# Fitting a nanobody to a mixed charged and aromatic site on a DUF5069 protein

The site on this bacterial DUF5069 domain-containing protein poses two chemical problems at once. Its helices display aromatic and aliphatic side chains, while basic residues, acidic residues and exposed loop backbone lie close by. A binder has to cover the greasy surface without stranding polar groups that were previously satisfied by water.

Target sequence: MDLRTSRPRSPYATVGGIRFLPRTIDKMRAHLSGTAGDYVAHTGASRTIFRLFGISSGTFEEIVKANQTDEEILVALMGVKKLTPAEIDRFSNGLFMRVACWWLRNDCDPS

Starting nanobody: QVQLQESGGGLVQAGGSLRLSCTYSGQSFFIMSIGWFRQAPGKERETVATIRSDRVTGQYADAVKGRFTISRDNAKDTVYLEMNSLKPEDTAVYYCASFDLDYDGTVEYNWGQGTQVTVSS

The two are predicted to dock like this:
């Protein structure tokens, strides 16, 4: 992922129902490739994903580095902390996530 | 609760430089933006420079563009304002402020107490 010339996925996008996770993965992939541009993968709104799973940004980085697909990354994350469907829904559709997604709404790939 | 502490203000000659620091502390939350604002005597508080938490580069008021640089050090939980080519018109109390999203979805500004910058001619 080269974020010097493109934008990450929408903050509204989901993997396994987890909103923001696709965007968080895109930023970390770009960081690992040295192509993050102006994007910061370890801080900012990405911290909401790290908090959800109770992990550090470094642990998330290692998971992304070790896995090729979004689905494999999700499996690995769920291996650290299993989330119920209710927890996922509460996170993805809660007021915090709605405000964060609104903040970032125009800073994304249009697809 | 987020607490903001400014430092680095002082008296400097025109053409000189200063670096302001803003250290933030408190419970985990999402800082959406953090920045520097200033208020000169008898004037309204105005934006100087801001930086988004998910960006590397900042945005600047026209009056300071090219002279001031905002930057962030995540390891120290600190935001800096490098002020170069200072002018008497830059004299003001400089405030650090963050635009915060709390875990419950509330949005608020948090303000420091300010640091005086005085530029003499």
């Amino acid at each position: 992922m080269d974020l010097r010339t493109s934008r990450p996925r929408s903050p509204y996008a989901t993997v396994g129902g987890i909103r923001f996770l696709p965007r968080t993965i895109d930023k970390m992939r770009a960081h690992l490739s040295g192509t993050a541009g102006d994007y910061v993968a370890h801080t900012g709104a990405s911290r909401t994903i790290f908090r959800l799973f109770g992990i550090s940004s470094g642990t998330f980085e290692e998971i992304v580095k070790a896995n090729q697909t979004d689905e494999e990354i999700l499996v690995a994350l769920m291996g650290v902390k299993k989330l119920t469907p209710a927890e996922i829904d509460r996170f993805s559709n809660g007021l915090f996530m709605r405000v964060a997604c609104w903040w970032l709404r125009n800073d994304c790939d249009p697809s | 609760q987020v607490q903001l502490q400014e430092s680095g203000g002082g008296l400097v000659q025109a053409g000189g430089s200063l670096r302001l620091s803003c250290t933030y502390s408190g419970q985990s939350f999402f800082i959406m933006s953090i920045g520097w604002f200033r208020q000169a005597p008898g004037k309204e508080r105005e934006t100087v420079a801001t930086i988004r938490s998910d960006r590397v580069t900042g945005q600047y008021a026209d009056a300071v563009k090219g002279r001031f640089t905002i930057s962030r050090d995540n390891a120290k939980d600190t935001v800096y304002l490098e002020m170069n080519s200072l002018k008497p018109e830059d004299t003001a109390v400089y405030y650090c402020a963050s635009f915060d999203l709390d875990y419950d979805g509330t949005v608020e500004y948090n303000w420091g107490q300010g640091t005086q910058v005085t530029v003499s001619s």

All structures here are computed, as is every call on whether an edit helps, hurts or leaves binding alone, so nothing is measured. Numbering runs sequentially along each chain and follows no antibody scheme. Edits are always in the nanobody, and each mutant is compared with the parent, meaning the best design up to that point.

## CDR2 and the target loop around D38

For binding to the target, T57S is predicted to be beneficial. In CDR2, T57 only grazes target D38, whereas S57 hydrogen-bonds to it through both backbone and side chain. Serine keeps the hydroxyl and drops the methyl, which probably lets it approach the aspartate at a better angle. This mutant becomes the parent.

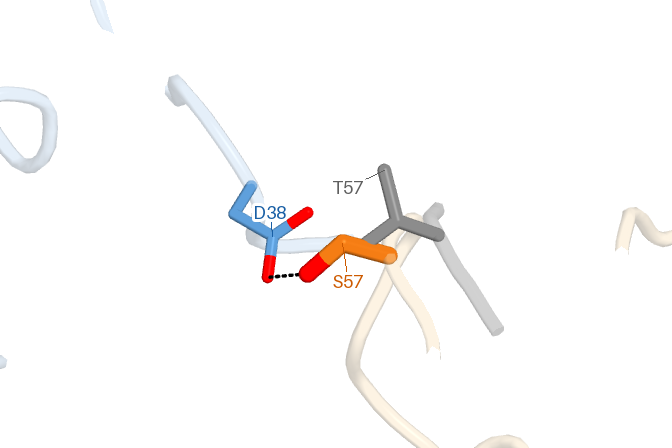
T57S beside target D38, with the old side chain in gray, the new one in orange and target residues in blue. Each close-up shows one of several predicted models, with close polar atoms joined by dashes; the text counts only contacts that most of the models share.

R52N+S53T greatly improves predicted binding. Binder R52 lies against target W103 and hydrogen-bonds to its backbone, while N52 keeps only the packing. Position 53 touches the target lightly either way, with threonine adding a brush with target V40. Nearby, binder D54 gains contact with target L104, though a few contacts elsewhere are lost.

These shifts don't explain so large a gain, and this mutant alone can't divide the credit between its edits. Both are carried forward.

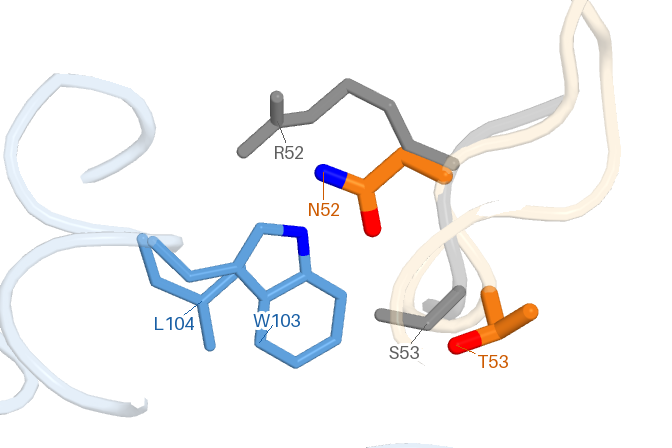
R52N+S53T with target W103 and L104.

If D54Q is introduced, the predicted verdict is severe impairment. Binder D54 forms salt bridges with target R23 and K27, pairs backbone to backbone with target V40, and hydrogen-bonds to the backbone of target A45. Q54 keeps none of this and merely rests against target L104. Glutamine is neutral and one carbon longer, so the likely lesson is that this basic spot wants a short, negatively charged side chain. The parent stays.

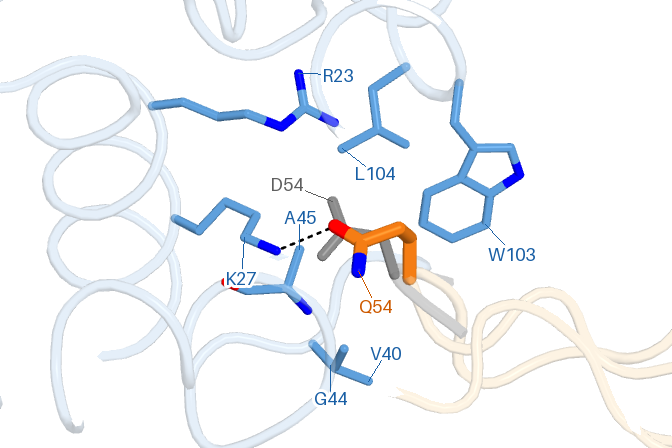
D54Q among target R23, K27, V40, G44, A45, W103 and L104.

## The helical face and its charged rim

F30Q is expected to be harmful to binding. In CDR1, F30 nestles against target G44, A45, F96 and W103. Glutamine holds on to G44 and W103 and adds a hydrogen bond to target R47, but lets go of A45 and F96. Binder F29 and M32 also pick up backbone hydrogen bonds. Evidently these polar gains don't pay for removing a ring from a hydrophobic patch, and F30 is kept.

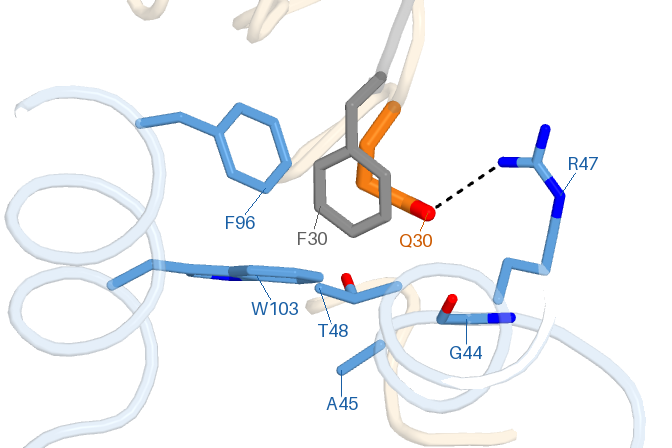
F30Q with target G44, A45, R47, T48, F96 and W103.

R55H+G105E sharply weakens modelled binding. In CDR2, R55 makes salt bridges with target D38 and D107 and a hydrogen bond to target Y39, despite sitting near the like charge of target R7. Histidine, shorter and mostly neutral, still touches D38, Y39 and D107 but loses those polar bonds.

In CDR3, G105 skims target L95, F96 and V99, and E105 puts an acidic side chain against F96. Either edit could plausibly do damage, and neither is kept.

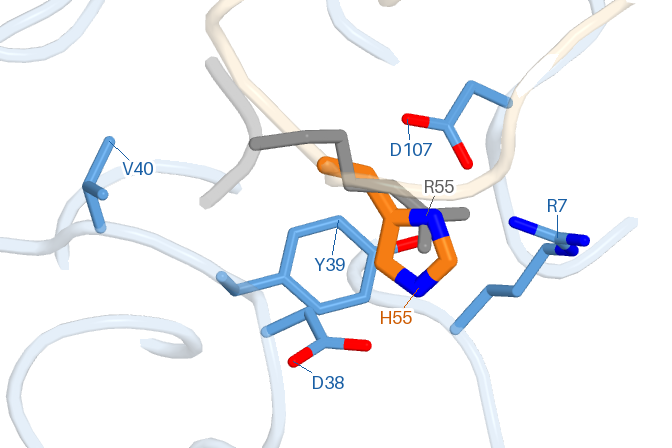
R55H with target R7, D38, Y39, V40 and D107.

With T53P, the forecast for binding is major impairment. Binder T53 lightly touches target V40, G44 and W103, while proline settles against target L104. Binder N52 gains a hydrogen bond to target D107, but both N52 and F30 come away from target W103, and binder F29 leaves target F96. Proline has no hydroxyl or backbone NH and restricts the chain, so it may reshape CDR2 enough to disturb its neighbours. The parent is unchanged.

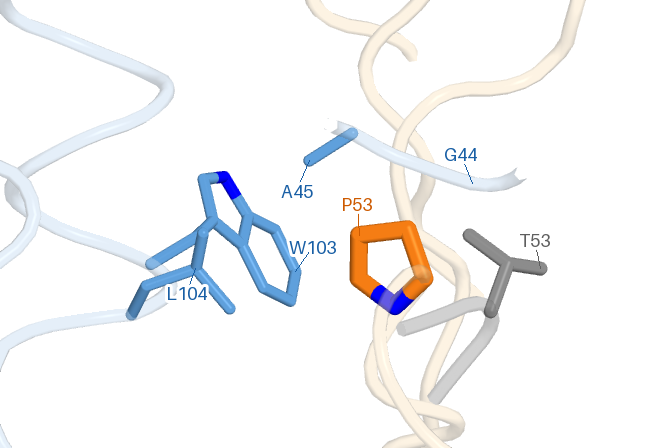
T53P with target G44, A45, W103 and L104.

## Side chains along the helix from L95 to L104

For binding, L101F is computed to be detrimental. In CDR3, L101 fits against target F96, V99 and A100. Phenylalanine shifts toward target L95 and gives up A100, while binder V107 gains contact with target V99. Both side chains are hydrophobic, so the difference is probably shape, with branched leucine following this helix better than a flat ring. L101 stays.

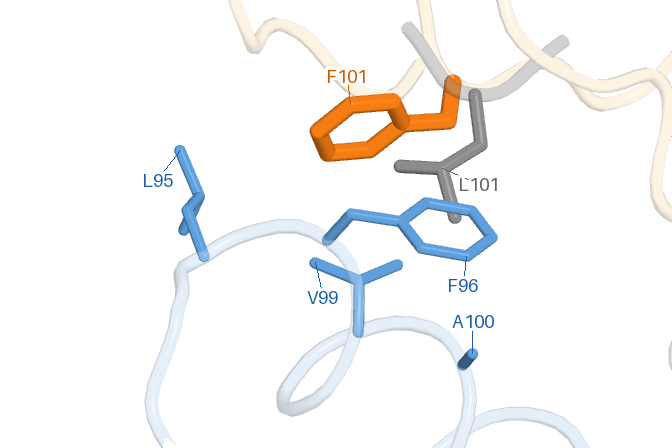
L101F against target L95, F96, V99 and A100.

T53S weakens predicted binding by a wide margin. It undoes half of the earlier double edit, showing that threonine matters when binder N52 is present. Serine makes similarly faint contacts, trading target W103 for A45 and L104, and binder F29 and Y103 even gain some. The contacts therefore offer little explanation. Threonine's extra methyl may fill a small gap or steady the loop, and T53 is retained.

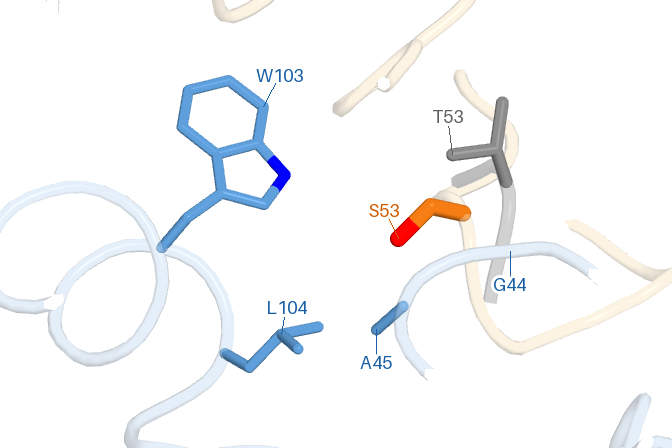
T53S with target G44, A45, W103 and L104.

If M32Q is introduced, binding is expected to suffer badly. In CDR1, M32 leans on target W103. The mutant yields no reliable docked structure, so there are no new contacts to compare. Glutamine is close to methionine in size, which suggests that the trouble is a polar amide where a pliable nonpolar chain meets the indole ring. The edit is dropped.

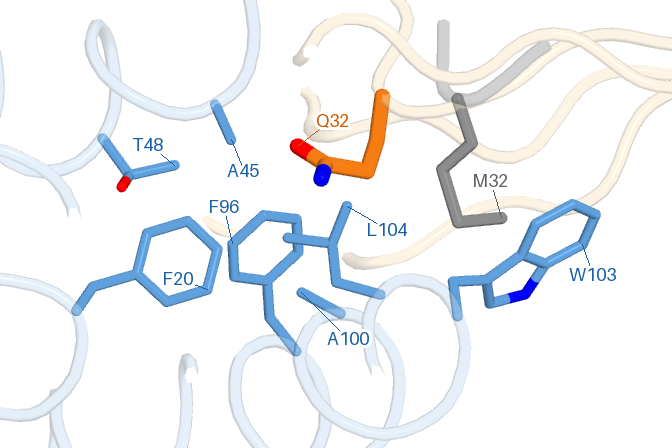
M32Q with target F20, A45, T48, F96, A100, W103 and L104.

## The acidic rim and the edge of CDR3

R55I is predicted to be very harmful to binding. Of arginine's partners on the target, D38, Y39 and D107, isoleucine keeps only Y39, and only as a nonpolar contact. Binder S57 also loses its backbone hydrogen bond to target D38. Since R55 is the only residue edited, the result supports what the histidine mutant could only suggest: this position seems to need a long cation that can reach the target's aspartates. R55 remains.

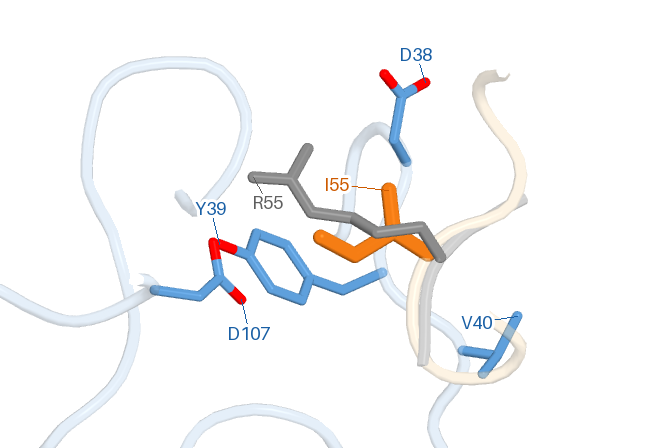
R55I with target D38, Y39, V40 and D107.

D104W improves computed binding. This CDR3 position sits at the fringe of target L95 and F96 before and after, so the tryptophan makes no substantial contact of its own. The changes come elsewhere. Binder F30 moves from target W103 onto F20 and A100, and binder M32 gains a backbone hydrogen bond to target W103. Binder N52 loosens from W103, and binder D54 from target L104.

The effect looks indirect, perhaps through removing a charge near a greasy surface or altering how the loops sit. This mutant becomes the parent.

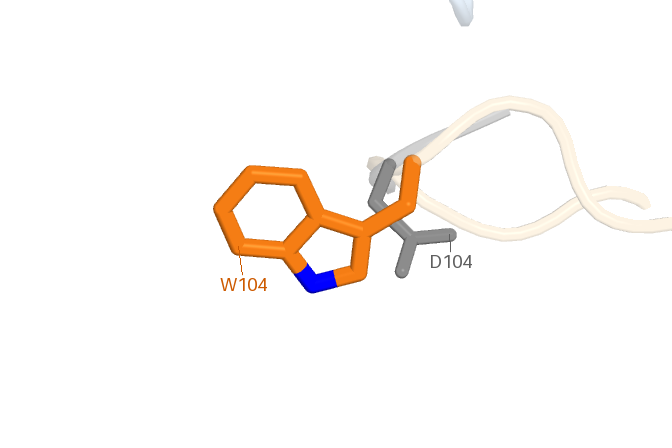
D104W, with no target residue close enough to be drawn.

## Backbone pairing in CDR2

For D54W+W104L, the predicted verdict on binding is heavy impairment. No trustworthy binding arrangement emerges. In the parent, D54 is tied to target R23, K27, V40 and A45, while binder W104 only brushes target L95 and F96. A bulky neutral ring in place of the aspartate is the natural suspect, consistent with D54Q, but the leucine's share can't be separated out. Neither edit is carried forward.

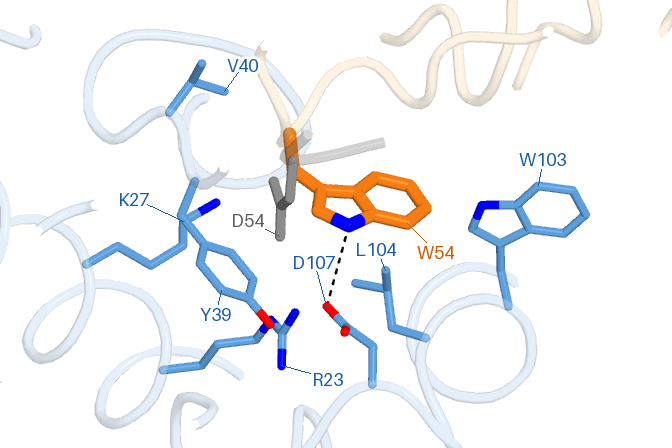
D54W with target R23, K27, Y39, V40, W103, L104 and D107.

For binding to the target, V56P is modelled as strongly harmful. Binder V56 rests against target D38 and shares a backbone-to-backbone hydrogen bond with it, whereas the proline mutant can't be placed on the target with confidence. Proline cannot donate a backbone hydrogen bond and limits the loop's shape, either of which could break this pairing. V56 is kept.

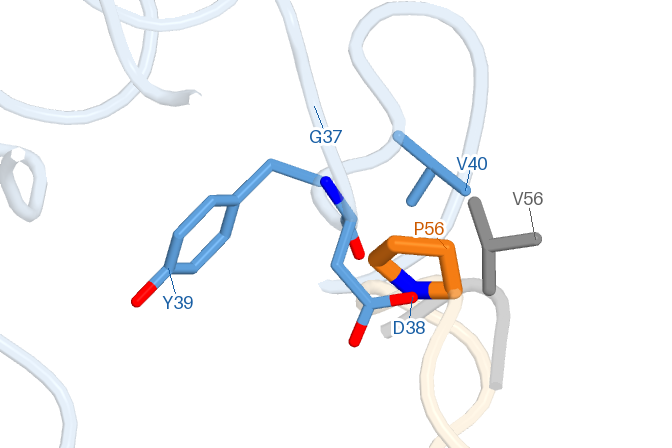
V56P laid onto the parent's pose, with target G37, D38, Y39 and V40.

## CDR1 serines near target R47 and W103

S28G+S33G greatly weakens expected binding. Binder S28 just reaches target R47, and binder S33 just reaches target W103. Neither glycine holds a consistent contact. Binder F30 gains target T48, but binder T53 loses its hydrogen bond to target W103 and its packing with G44 and L104, all present in the current parent. Extra flexibility in CDR1 may unsettle neighbouring CDR2, though this mutant can't say which glycine is responsible. The parent stands.

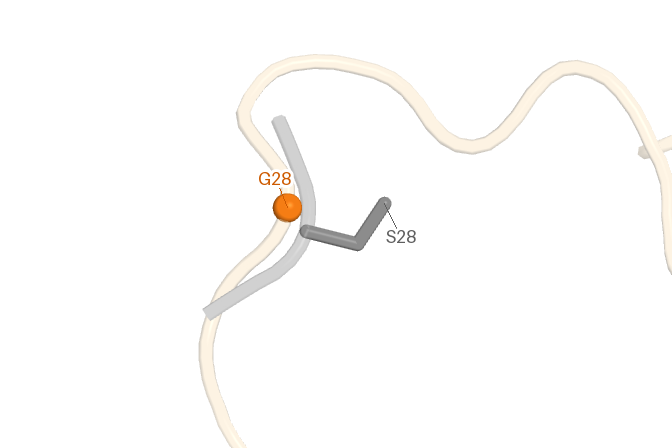
S28G, with no target residue near enough to appear.

If S33T+N52R is introduced, the prediction is a large loss of binding. Binder T33 touches target W103 as faintly as serine does. Binder R52 regains its original packing and backbone hydrogen bond with W103, and binder D77 gains a salt bridge to target R47.

However, binder M32 loses its own hydrogen bond to W103, binder T53 pulls away from target G44, and binder D54 sits near the like charge of target D107. Crowding around W103 is a plausible cause, but it can't be pinned on either edit. Both are discarded.

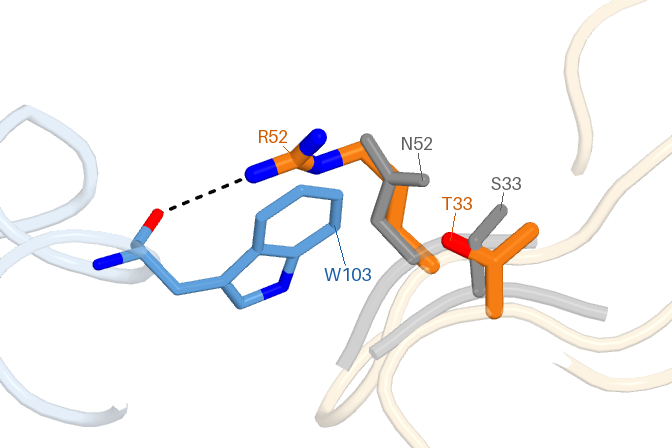
S33T+N52R beside target W103.

S33G on its own is predicted to be highly damaging to binding. The faint contact with target W103 disappears, binder F30 leaves target F20 and A100, and binder M32 loses its backbone hydrogen bond to W103. This edit is therefore enough to cause a large loss without S28G. Serine probably helps position the CDR1 residues that do the packing, so S33 stays.

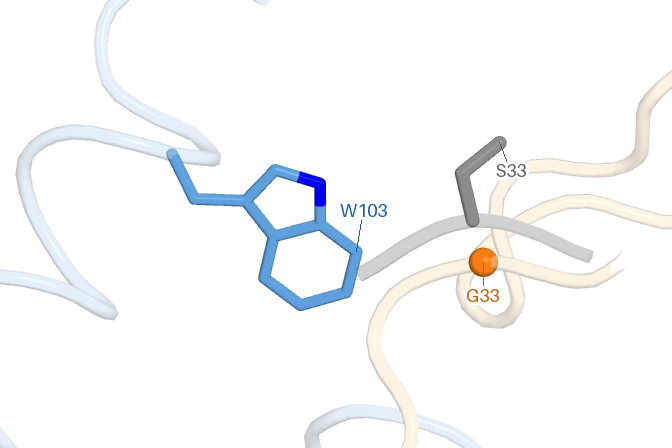
S33G beside target W103.

## The whole interface

The best design carries R52N+S53T+T57S+D104W. Its predicted binding is far better than that of the starting nanobody, and its interface is modelled with confidence.

Final nanobody: QVQLQESGGGLVQAGGSLRLSCTYSGQSFFIMSIGWFRQAPGKERETVATINTDRVSGQYADAVKGRFTISRDNAKDTVYLEMNSLKPEDTAVYYCASFDLDYWGTVEYNWGQGTQVTVSS

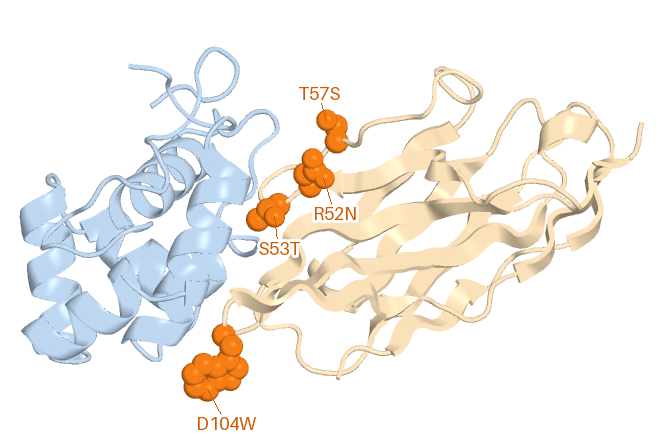
The final complex, with the target in pale blue, the nanobody in pale orange and side chains that differ from the start as orange spheres.

On the polar side, the predictions favor a CDR2 that matches the target charge for charge. They call for a short acid at binder 54 facing target R23 and K27, and an arginine at binder 55 reaching target D38 and D107. Binder V56 pairs its backbone with target D38, and a small hydroxyl residue at binder 57 bonds to the same aspartate. Threonine is preferred at binder 53, tested alongside N52.

On the helical side, they favor nonpolar side chains of the right shape: binder F30 against target F20, A45, F96 and A100, binder M32 against target W103, and binder L101 along target F96, V99 and A100. Binder S33 and W104 appear to help indirectly, so a faint contact doesn't make a position free to change.

The predictions argue against removing the charge at binder 54 or 55, proline at 53 or 56, glycine at 33, polar amides at 30 or 32, and a ring in place of the leucine at 101.